A nanobody against a PqqD family protein

The covered surface of this PqqD family protein, from a Bacteroidales bacterium, combines an exposed strand with neighboring helices. The strand offers backbone hydrogen bonds, while the helices present hydrophobic side chains bordered by charged ones. The binder is a nanobody of 124 residues.

Target sequence: MTSIFNPDTIFQRQKEVVFTFLDHEIMLLNPQTGQYYSFNKVGAYIWELLAKPTSYNELIVSLQAKFDVEKEKCETDTKKFLTLLLDKHLIEIA

Starting nanobody: QVQLQESGGGLVQTGGSLRLSCKASGRTSSIYYTAWSRQAPGKQREFVASIFPGFGFKYYSGSVKGRFTVSRDNAKETVYLQMNDLKPEDSAVYYCAARTNPSDDIPDDDADYWGRGTQVTVSS

Here is the predicted structure of the unmutated complex.
């Protein structure tokens, strides 16, 4: 599945997801399933970046600029997170 | 192989609190996420909450939102379920479950490994 993480792959939010920010975290609701989700400040930042369609490369560059993290670790963690978001239908590939 | 051991269940009065623990051992690096499910007598097992590595990703059933919190201590390989404001309908055997790979279409109440369960009984 490494092909979905090409630098130019574009991700975007599923438009029906409802969300609100609480302190350092974000709460999300899929109204079709009634399921709730929570992310910490890093996950919330990724969600903010996805307010518009955003490439994988743009996500990584933005995360490294914000959080002073190694590129390899950033990519490993971000790929897992994006996979979860896709699996739960919170985001989609544009 | 992954082994999961639940603890912390017991008898508590309505409005009370309990914290469940799920200790993982074996090939724990293969765990993709850890979840809590519960089953009351005569009912189907239902999803309660899950936690994924990274980004504090947590996911809850609507029935427990606001009352339960899942968390993880990576050093101890332990996932916790903090249960507050307990109600009689929360009485069930609580199971810890783990999945080792992402799945696009498998229901949230399906997993590769299951613990033996711990009983929670909430009296009125």
């Amino acid at each position: 599945m490494t092909s979905i993480f090409n630098p130019d792959t574009i991700f975007q939010r599923q438009k029906e997801v409802v969300f609100t920010f609480l302190d350092h975290e974000i709460m999300l609701l899929n109204p079709q399933t009634g399921q709730y989700y929570s992310f910490n400040k890093v996950g919330a930042y990724i969600w903010e970046l996805l307010a518009k369609p955003t490439s994988y490369n743009e996500l990584i560059v933005s995360l490294q600029a914000k959080f002073d993290v190694e590129k390899e670790k950033c990519e490993t963690d971000t790929k897992k997170f994006l996979t979860l978001l896709l699996d739960k239908h919170l985001i989609e590939i544009a | 192989q992954v082994q999961l051991q639940e603890s912390g269940g017991g008898l508590v009065q309505t409005g009370g609190s309990l914290r469940l623990s799920c200790k993982a051992s074996g090939r724990t690096s293969s765990i993709y996420y850890t979840a809590w499910s519960r089953q009351a007598p005569g009912k189907q097992r239902e999803f309660v909450a899950s936690i994924f590595p990274g980004f504090g990703f947590k996911y809850y059933s609507g029935s427990v939102k606001g009352r339960f919190t899942v968390s993880r201590d990576n050093a101890k390989e332990t996932v916790y379920l903090q249960m507050n404001d307990l109600k009689p309908e929360d009485s069930a055997v609580y199971y810890c479950a783990a999945r080792t790979n992402p799945s696009d279409d498998i229901p949230d109440d399906d997993a590769d490994y299951w613990g033996r369960g711990t009983q929670v009984t909430v009296s009125s």

Numbering is sequential along each chain, with no antibody scheme applied. All structures here are predicted, and every effect comes from comparing modelled interfaces, not from measurement.

At the start, the nanobody's CDR2 loop and the adjoining framework run along the target's strand, from Gln35 to Phe39, and reach the helix bearing target Phe81 and Leu84. Each mutant is made from the best design so far and compared with it.

The first mutant is p.Phe52Ile + p.Ser103Tyr. Phe52, in CDR2, rests on target Leu84, and Ser103, in CDR3, grazes target Asp87. Evaluating the pair suggests poorer binding, and it is dropped. The model cannot place this mutant reliably, so the cause could be the lost ring, the added bulk or both.

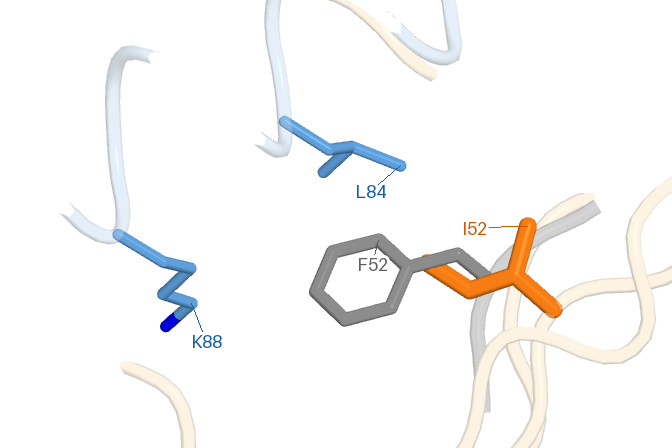
The p.Phe52Ile substitution near target Leu84 and Lys88, with the old side chain gray, the new one orange and target residues blue. Throughout, dashed lines are the polar contacts of just the one model drawn; the text follows the consensus of the predictions, so the two can differ.

In p.Tyr32Gly + p.Phe52Tyr, both original rings lie against target Leu84, Tyr32 reaching it from CDR1. The predicted association is about as strong as before, and the starting design stays. Gly32 makes no lasting contact, while Tyr52 still covers Leu84. Unless the effects cancel, Tyr32 is dispensable here and position 52 has room for a hydroxyl.

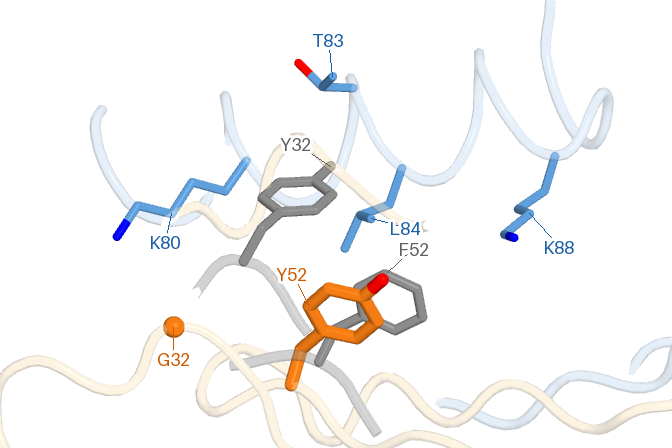
The p.Phe52Tyr and p.Tyr32Gly substitutions beside target Lys80, Thr83, Leu84 and Lys88.

Next comes p.Gly54Ala + p.Asp104Ser. Gly54, in CDR2, has no consistent partner, and Asp104, in CDR3, sits near the like charge of target Asp87. This mutant should bind more tightly, and it becomes the best design so far. Ala54 meets target Lys80 and Phe81, and the neutral Ser104 just brushes Asp87. A methyl group filling a gap and relief from repulsion are both plausible contributors.

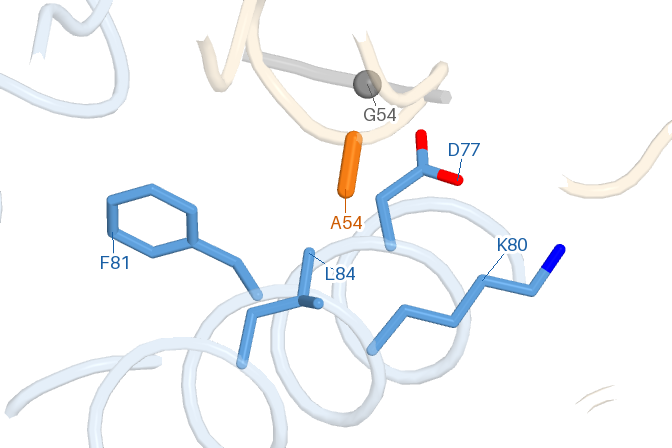
The p.Gly54Ala substitution among target Asp77, Lys80, Phe81 and Leu84.

The mutant p.Phe55Ala + p.Phe57Ala trims neighboring CDR2 rings. Phe55 nestles among target Val42, Ile46, Asp77, Thr78 and Phe81 and hydrogen-bonds through its backbone to target Asn40. Phe57 lies against target Tyr37, Phe39, Phe81, Leu84 and Lys88. With both alanines installed, the nanobody is predicted to be a far inferior binder and is discarded. No dependable arrangement emerges, probably because methyl groups leave so much hydrophobic surface unfilled.

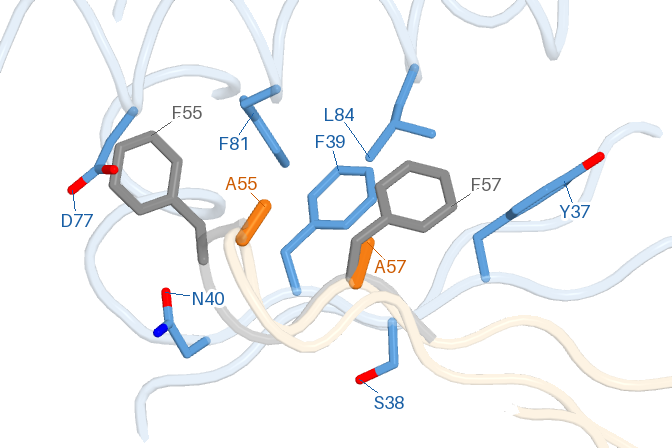
The p.Phe55Ala and p.Phe57Ala substitutions, overlaid on the earlier pose, near target Tyr37, Phe39, Asn40 and Phe81.

In p.Phe57Met + p.Lys58Met, the same Phe57 changes along with Lys58, whose backbone pairs with target Ser38. The predicted consequence is greatly weakened binding, and neither substitution is kept. The docking is uncertain. Methionine can still make the backbone bond at 58, which casts suspicion on the lost ring at 57, though the lysine's charge may matter too.

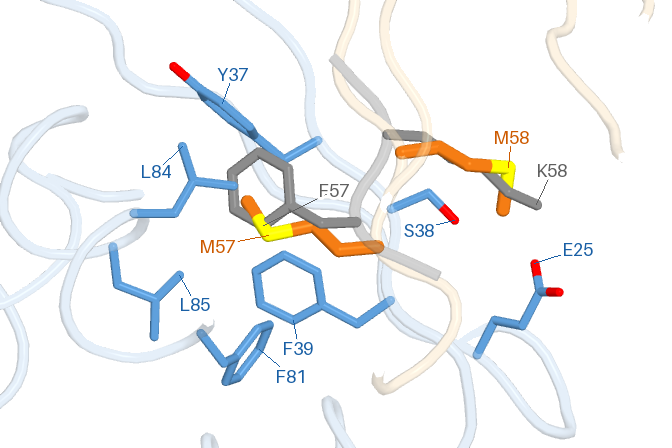
The p.Phe57Met and p.Lys58Met substitutions near target Glu25, Tyr37, Ser38, Phe39 and Phe81.

The pair p.Phe57Leu + p.Tyr59Phe alters Phe57 together with CDR2's Tyr59, which hydrogen-bonds to target Gln35 and leans on target Tyr37 and Lys88. Its computed affinity trails that of the best design so far, which stands. No trustworthy complex is obtained, but leucine offers less surface than phenylalanine, and Phe59 lacks a hydroxyl to offer Gln35.

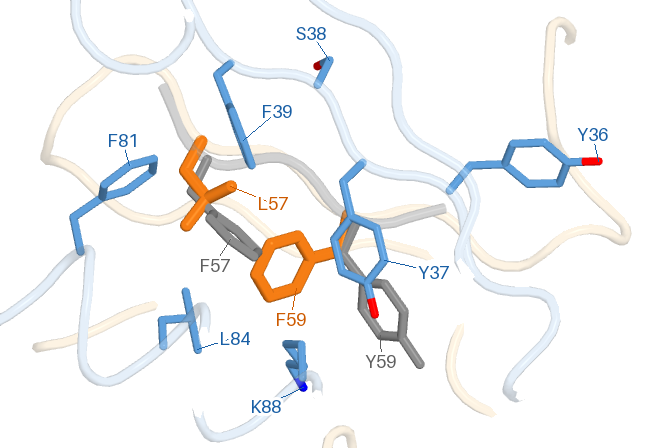
The p.Phe57Leu and p.Tyr59Phe substitutions near target Tyr37, Phe39, Phe81 and Lys88.

With p.Phe55Arg + p.Tyr59Met, the changes fall on the ring beside target Val42 and Ile46 and on the partner of target Gln35. Modelling suggests much poorer binding, so the mutant is set aside. Its position on the target is unresolved. Burying arginine in a largely nonpolar pocket would be costly, and methionine has neither ring nor hydroxyl.

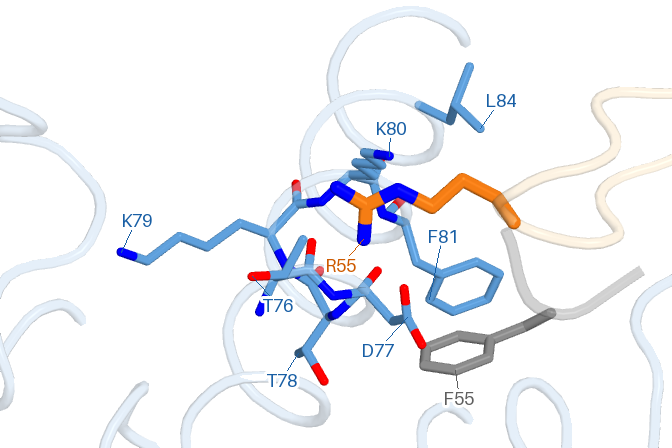
The p.Phe55Arg substitution, overlaid on the earlier pose, near target Asp77, Thr78 and Phe81.

The mutant p.Phe57Leu + p.Asp105Gln couples the ring between the target's strand and helix with a CDR3 residue that has no regular contact. The modelled association is weaker, and nothing is carried forward. Leu57 retains target Phe39, Phe81 and Leu84 but misses Tyr37 and Lys88. The nanobody's Ala54 also loses its contacts, while its Tyr32 gains target Lys80 and Gln105 skims target Asp87. Leucine appears too small to span the site.

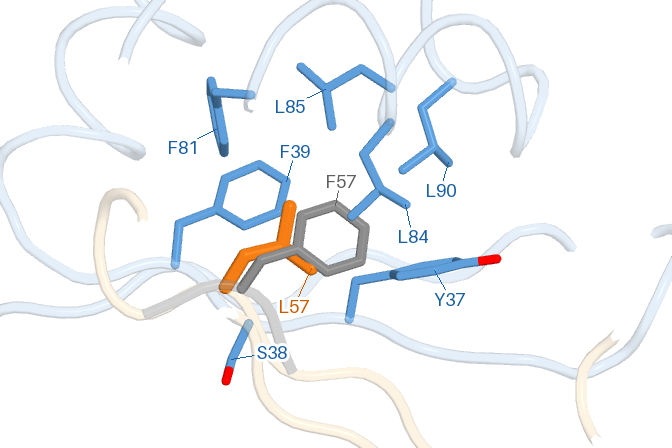
The p.Phe57Leu substitution among target Tyr37, Phe39, Phe81 and Leu84.

Both substitutions in p.Pro53Asp + p.Gly56Asn lie in CDR2. Pro53 has no stable contact, and Gly56 lightly touches target Ser38, Phe39 and Asn40. The mutant is expected to bind more tightly and becomes the best design so far. Asp53 forms a salt bridge and a backbone hydrogen bond with target Lys80. Asn56 remains marginal, and the nanobody's Lys65 leaves target Tyr36. The charge pair is the most visible explanation, although asparagine might also suit the loop's turn.

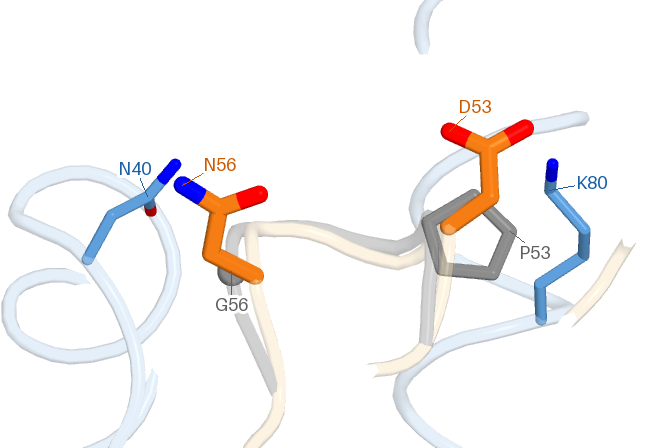
The p.Gly56Asn and p.Pro53Asp substitutions beside target Asn40 and Lys80.

In p.Tyr32Met + p.Ser104Arg, the outgoing Tyr32 now rests on target Lys80, and Ser104 grazes target Thr83 and Asp87. With these installed, the nanobody is predicted to be an inferior binder, and they are dropped. Neither new side chain holds a contact, so Arg104 gains no salt bridge with Asp87 to offset the lost packing at 32.

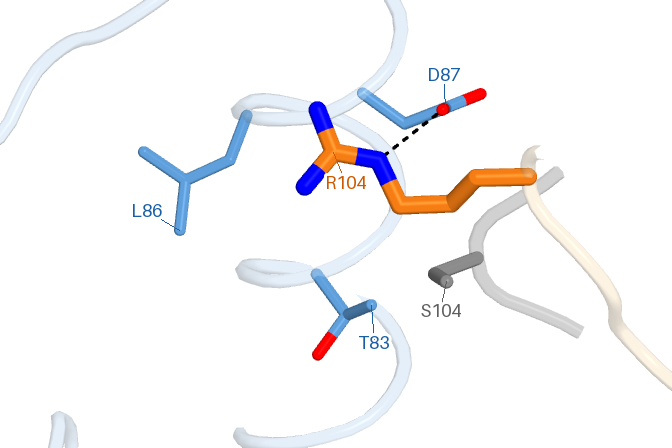
The p.Ser104Arg substitution near target Thr83, Leu86 and Asp87.

The mutant p.Ala54Arg + p.Ser104Leu enlarges Ala54, which touches target Lys80, and Ser104, at the edge of the same helix. The computed consequence is sharply weakened binding, and the small residues stay. The model finds no convincing fit. Arginine could crowd and repel Lys80, while leucine would face a polar rim.

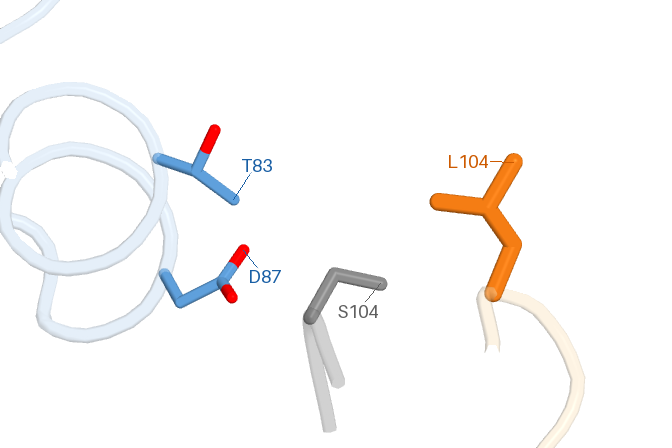
The p.Ser104Leu substitution, overlaid on the earlier pose, near target Thr83 and Asp87.

Next, p.Phe55Lys + p.Tyr59Leu replaces the ring lodged among target Val42, Gly43, Ile46 and Phe81 and the tyrosine bonded to target Gln35. Its predicted affinity falls far below that of the best design so far, and it is discarded. The binding geometry is undetermined. As with arginine, a charge at 55 probably suits the pocket poorly, though the change at 59 may share the blame.

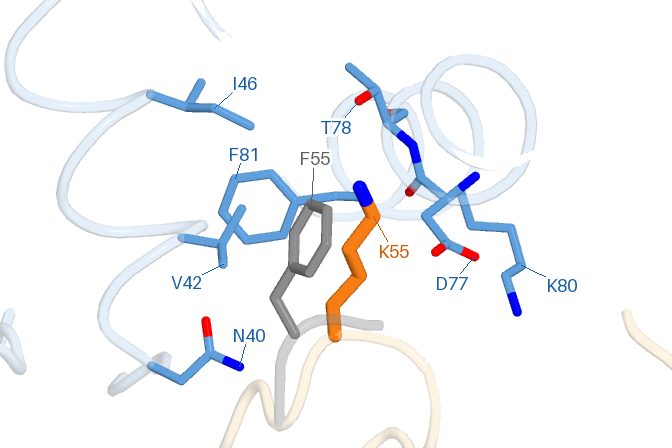
The p.Phe55Lys substitution, overlaid on the earlier pose, among target Val42, Ile46, Asp77 and Phe81.

In p.Asn56Gly + p.Phe57Leu, Asn56 only skims the target, whereas Phe57 by now reaches target Leu85 and Leu90 besides its earlier partners. The calculation suggests much poorer binding, so both originals remain. Gly56 skims the same residues, and Leu57 keeps only target Phe39, Phe81 and Leu84. The nanobody's Ala54 and Lys58 lose their packing against target Lys80 and Ser38, respectively. A more flexible loop may compound the underfilled site.

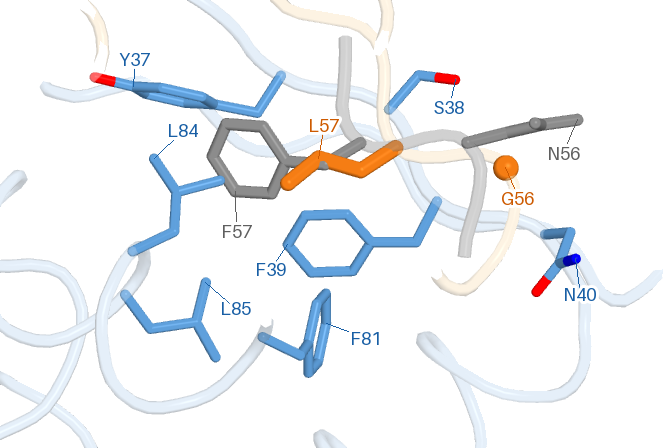
The p.Phe57Leu and p.Asn56Gly substitutions near target Tyr37, Phe39, Asn40, Phe81 and Leu84.

The pair p.Asp53Arg + p.Ile106Gly reverses the charge that pairs with target Lys80 and strips a CDR3 side chain with no settled contact. The predicted association is weaker, and the mutant is not kept. Arg53 finds no partner, and Gly106 merely brushes target Lys88. The loss fits a useful salt bridge at 53, although glycine could also loosen CDR3.

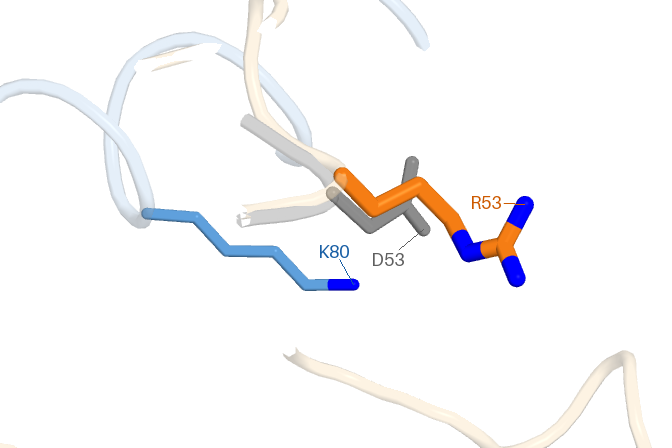
The p.Asp53Arg substitution beside target Lys80.

The mutant p.Phe55Ile + p.Ile106Glu changes the ring beside target Val42, Ile46 and Phe81, along with the same uninvolved Ile106. It should bind far less tightly and is set aside. No reliable complex results. Isoleucine is nonpolar but short and branched, so hydrophobicity alone may not satisfy this pocket; the glutamate's share is unknown.

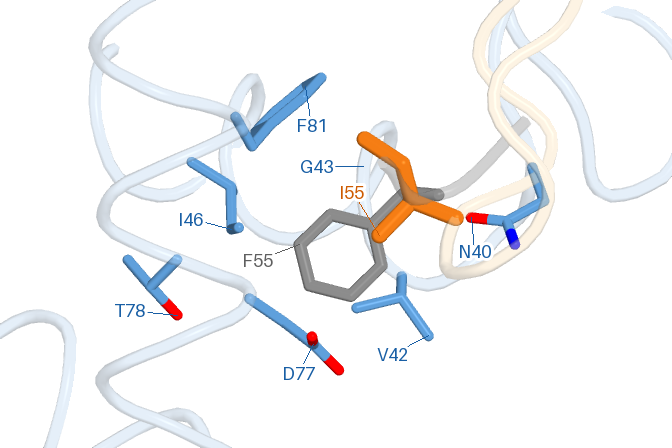
The p.Phe55Ile substitution among target Val42, Gly43, Ile46, Thr78 and Phe81.

In p.Tyr33Glu + p.Asp108Tyr, CDR1's Tyr33 has no persistent contact, and CDR3's Asp108, originally salt-bridged to target Lys88, now only grazes it. With these installed, the nanobody is predicted to be a superior binder and becomes the best design so far. Neither new residue steadily touches the target, so the contacts do not explain the gain.

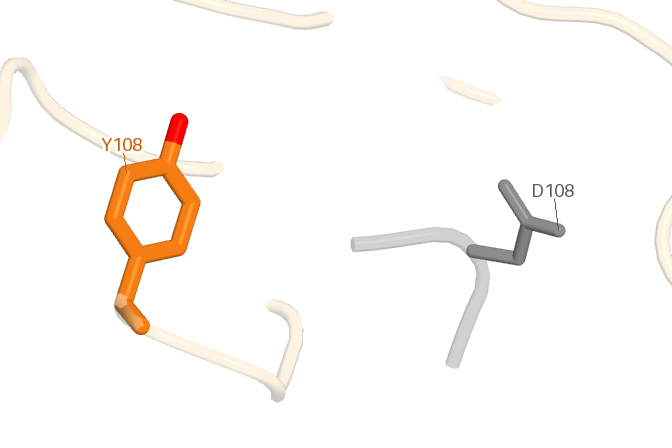
The p.Asp108Tyr substitution, with the old binder overlaid on the new pose and no target residue close enough to draw.

The mutant p.Phe52Leu + p.Tyr59Leu exchanges the ring on target Leu84 and the one touching target Gln35, Tyr37 and Lys88. The expected consequence is greatly weakened binding, and it is dropped. Leu52 still meets Leu84. Leu59 touches Gln35 and Tyr37 but loses the hydrogen bond and the Lys88 contact. The nanobody gains a hydrogen bond from Tyr32 to target Asp87 and a salt bridge from Glu33 to target Lys88, yet these apparently cannot replace what the aromatic residues supply.

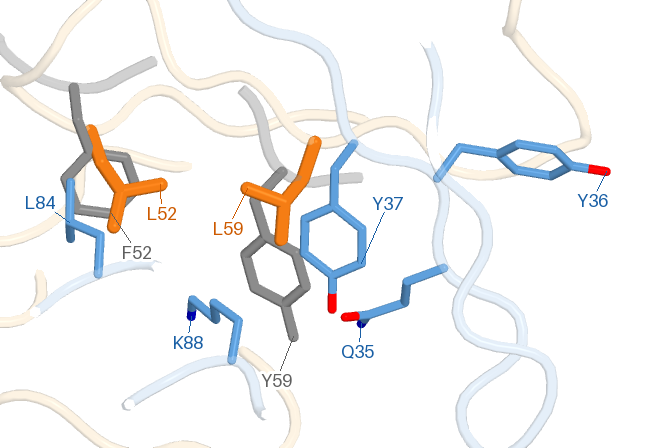
The p.Tyr59Leu and p.Phe52Leu substitutions near target Gln35, Tyr37, Leu84 and Lys88.

In p.Phe52Ala + p.Ser103Leu, Phe52 again starts on target Leu84, while Ser103 has no lasting contact. The computed affinity trails that of the best design so far, which is retained. Ala52 still touches Leu84, and Leu103 adds no contact. The nanobody's Glu33 pairs with target Lys88, but its Asp53 loses the salt bridge to target Lys80, so the ring at 52 may help position its neighbor.

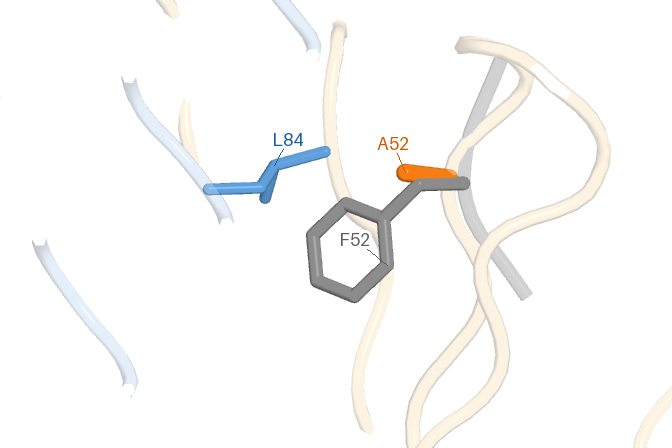
The p.Phe52Ala substitution beside target Leu84.

The pair p.Tyr32Phe + p.Phe57Ile alters Tyr32, now only brushing target Lys80 and Leu84, and Phe57, set among target Tyr37, Phe39, Phe81 and the nearby leucines. Modelling suggests much poorer binding, and the mutant is discarded. Its placement is uncertain. Since position 32 loses only a hydroxyl, the missing ring at 57 is the likelier cause.

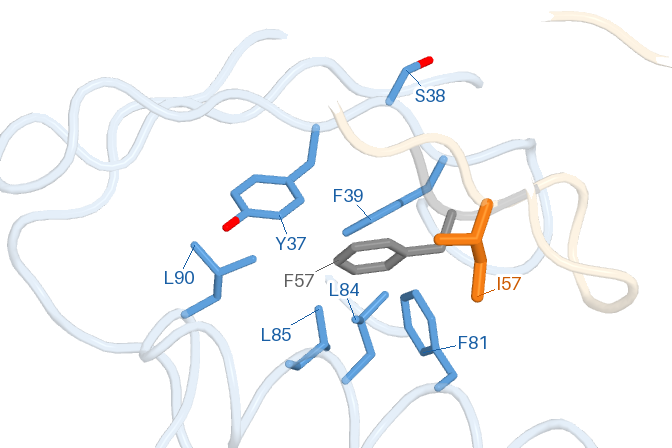
The p.Phe57Ile substitution among target Tyr37, Phe39, Phe81, Leu84, Leu85 and Leu90.

The overall best design carries p.Tyr33Glu + p.Pro53Asp + p.Gly54Ala + p.Gly56Asn + p.Asp104Ser + p.Asp108Tyr. It is predicted to bind far better than the starting nanobody, and its modelled interface is moderately confident.

Final nanobody: QVQLQESGGGLVQTGGSLRLSCKASGRTSSIYETAWSRQAPGKQREFVASIFDAFNFKYYSGSVKGRFTVSRDNAKETVYLQMNDLKPEDSAVYYCAARTNPSSDIPYDDADYWGRGTQVTVSS

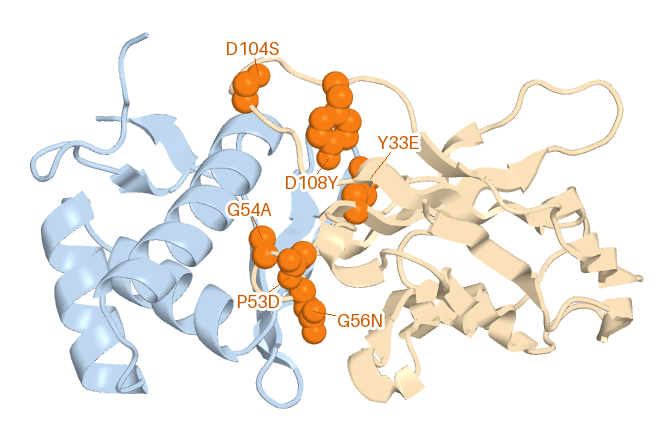
The whole final complex, with the target pale blue, the binder pale orange and side chains that differ from the start as orange spheres.

The predictions favor a binder whose CDR2 presents aromatic rings to this target. Phenylalanine at 55 fills the pocket around target Val42, Ile46 and Phe81, and phenylalanine at 57 spans from target Tyr37 and Phe39 to Leu84 and its neighbors. Tyrosine at 59 supplies both packing and a hydrogen bond to target Gln35, while phenylalanine or tyrosine at 52 covers target Leu84. Backbone bonds from binder positions 55, 58 and 60 to target Asn40, Ser38 and Tyr36 hold the loop along the strand, and the binder's Lys58 adds a salt bridge to target Glu25.

Around this core, the models prefer aspartate at 53 facing target Lys80, a small alanine at 54 and a small neutral residue at 104 near target Asp87. Glu33, Asn56 and Tyr108 accompany predicted gains without a clear role in contacts. Because substitutions come in pairs, each individual preference remains an inference. The predictions argue against aliphatic replacements for the rings, positive charges at 53, 54 or 55, and bulky side chains at 103 or 104.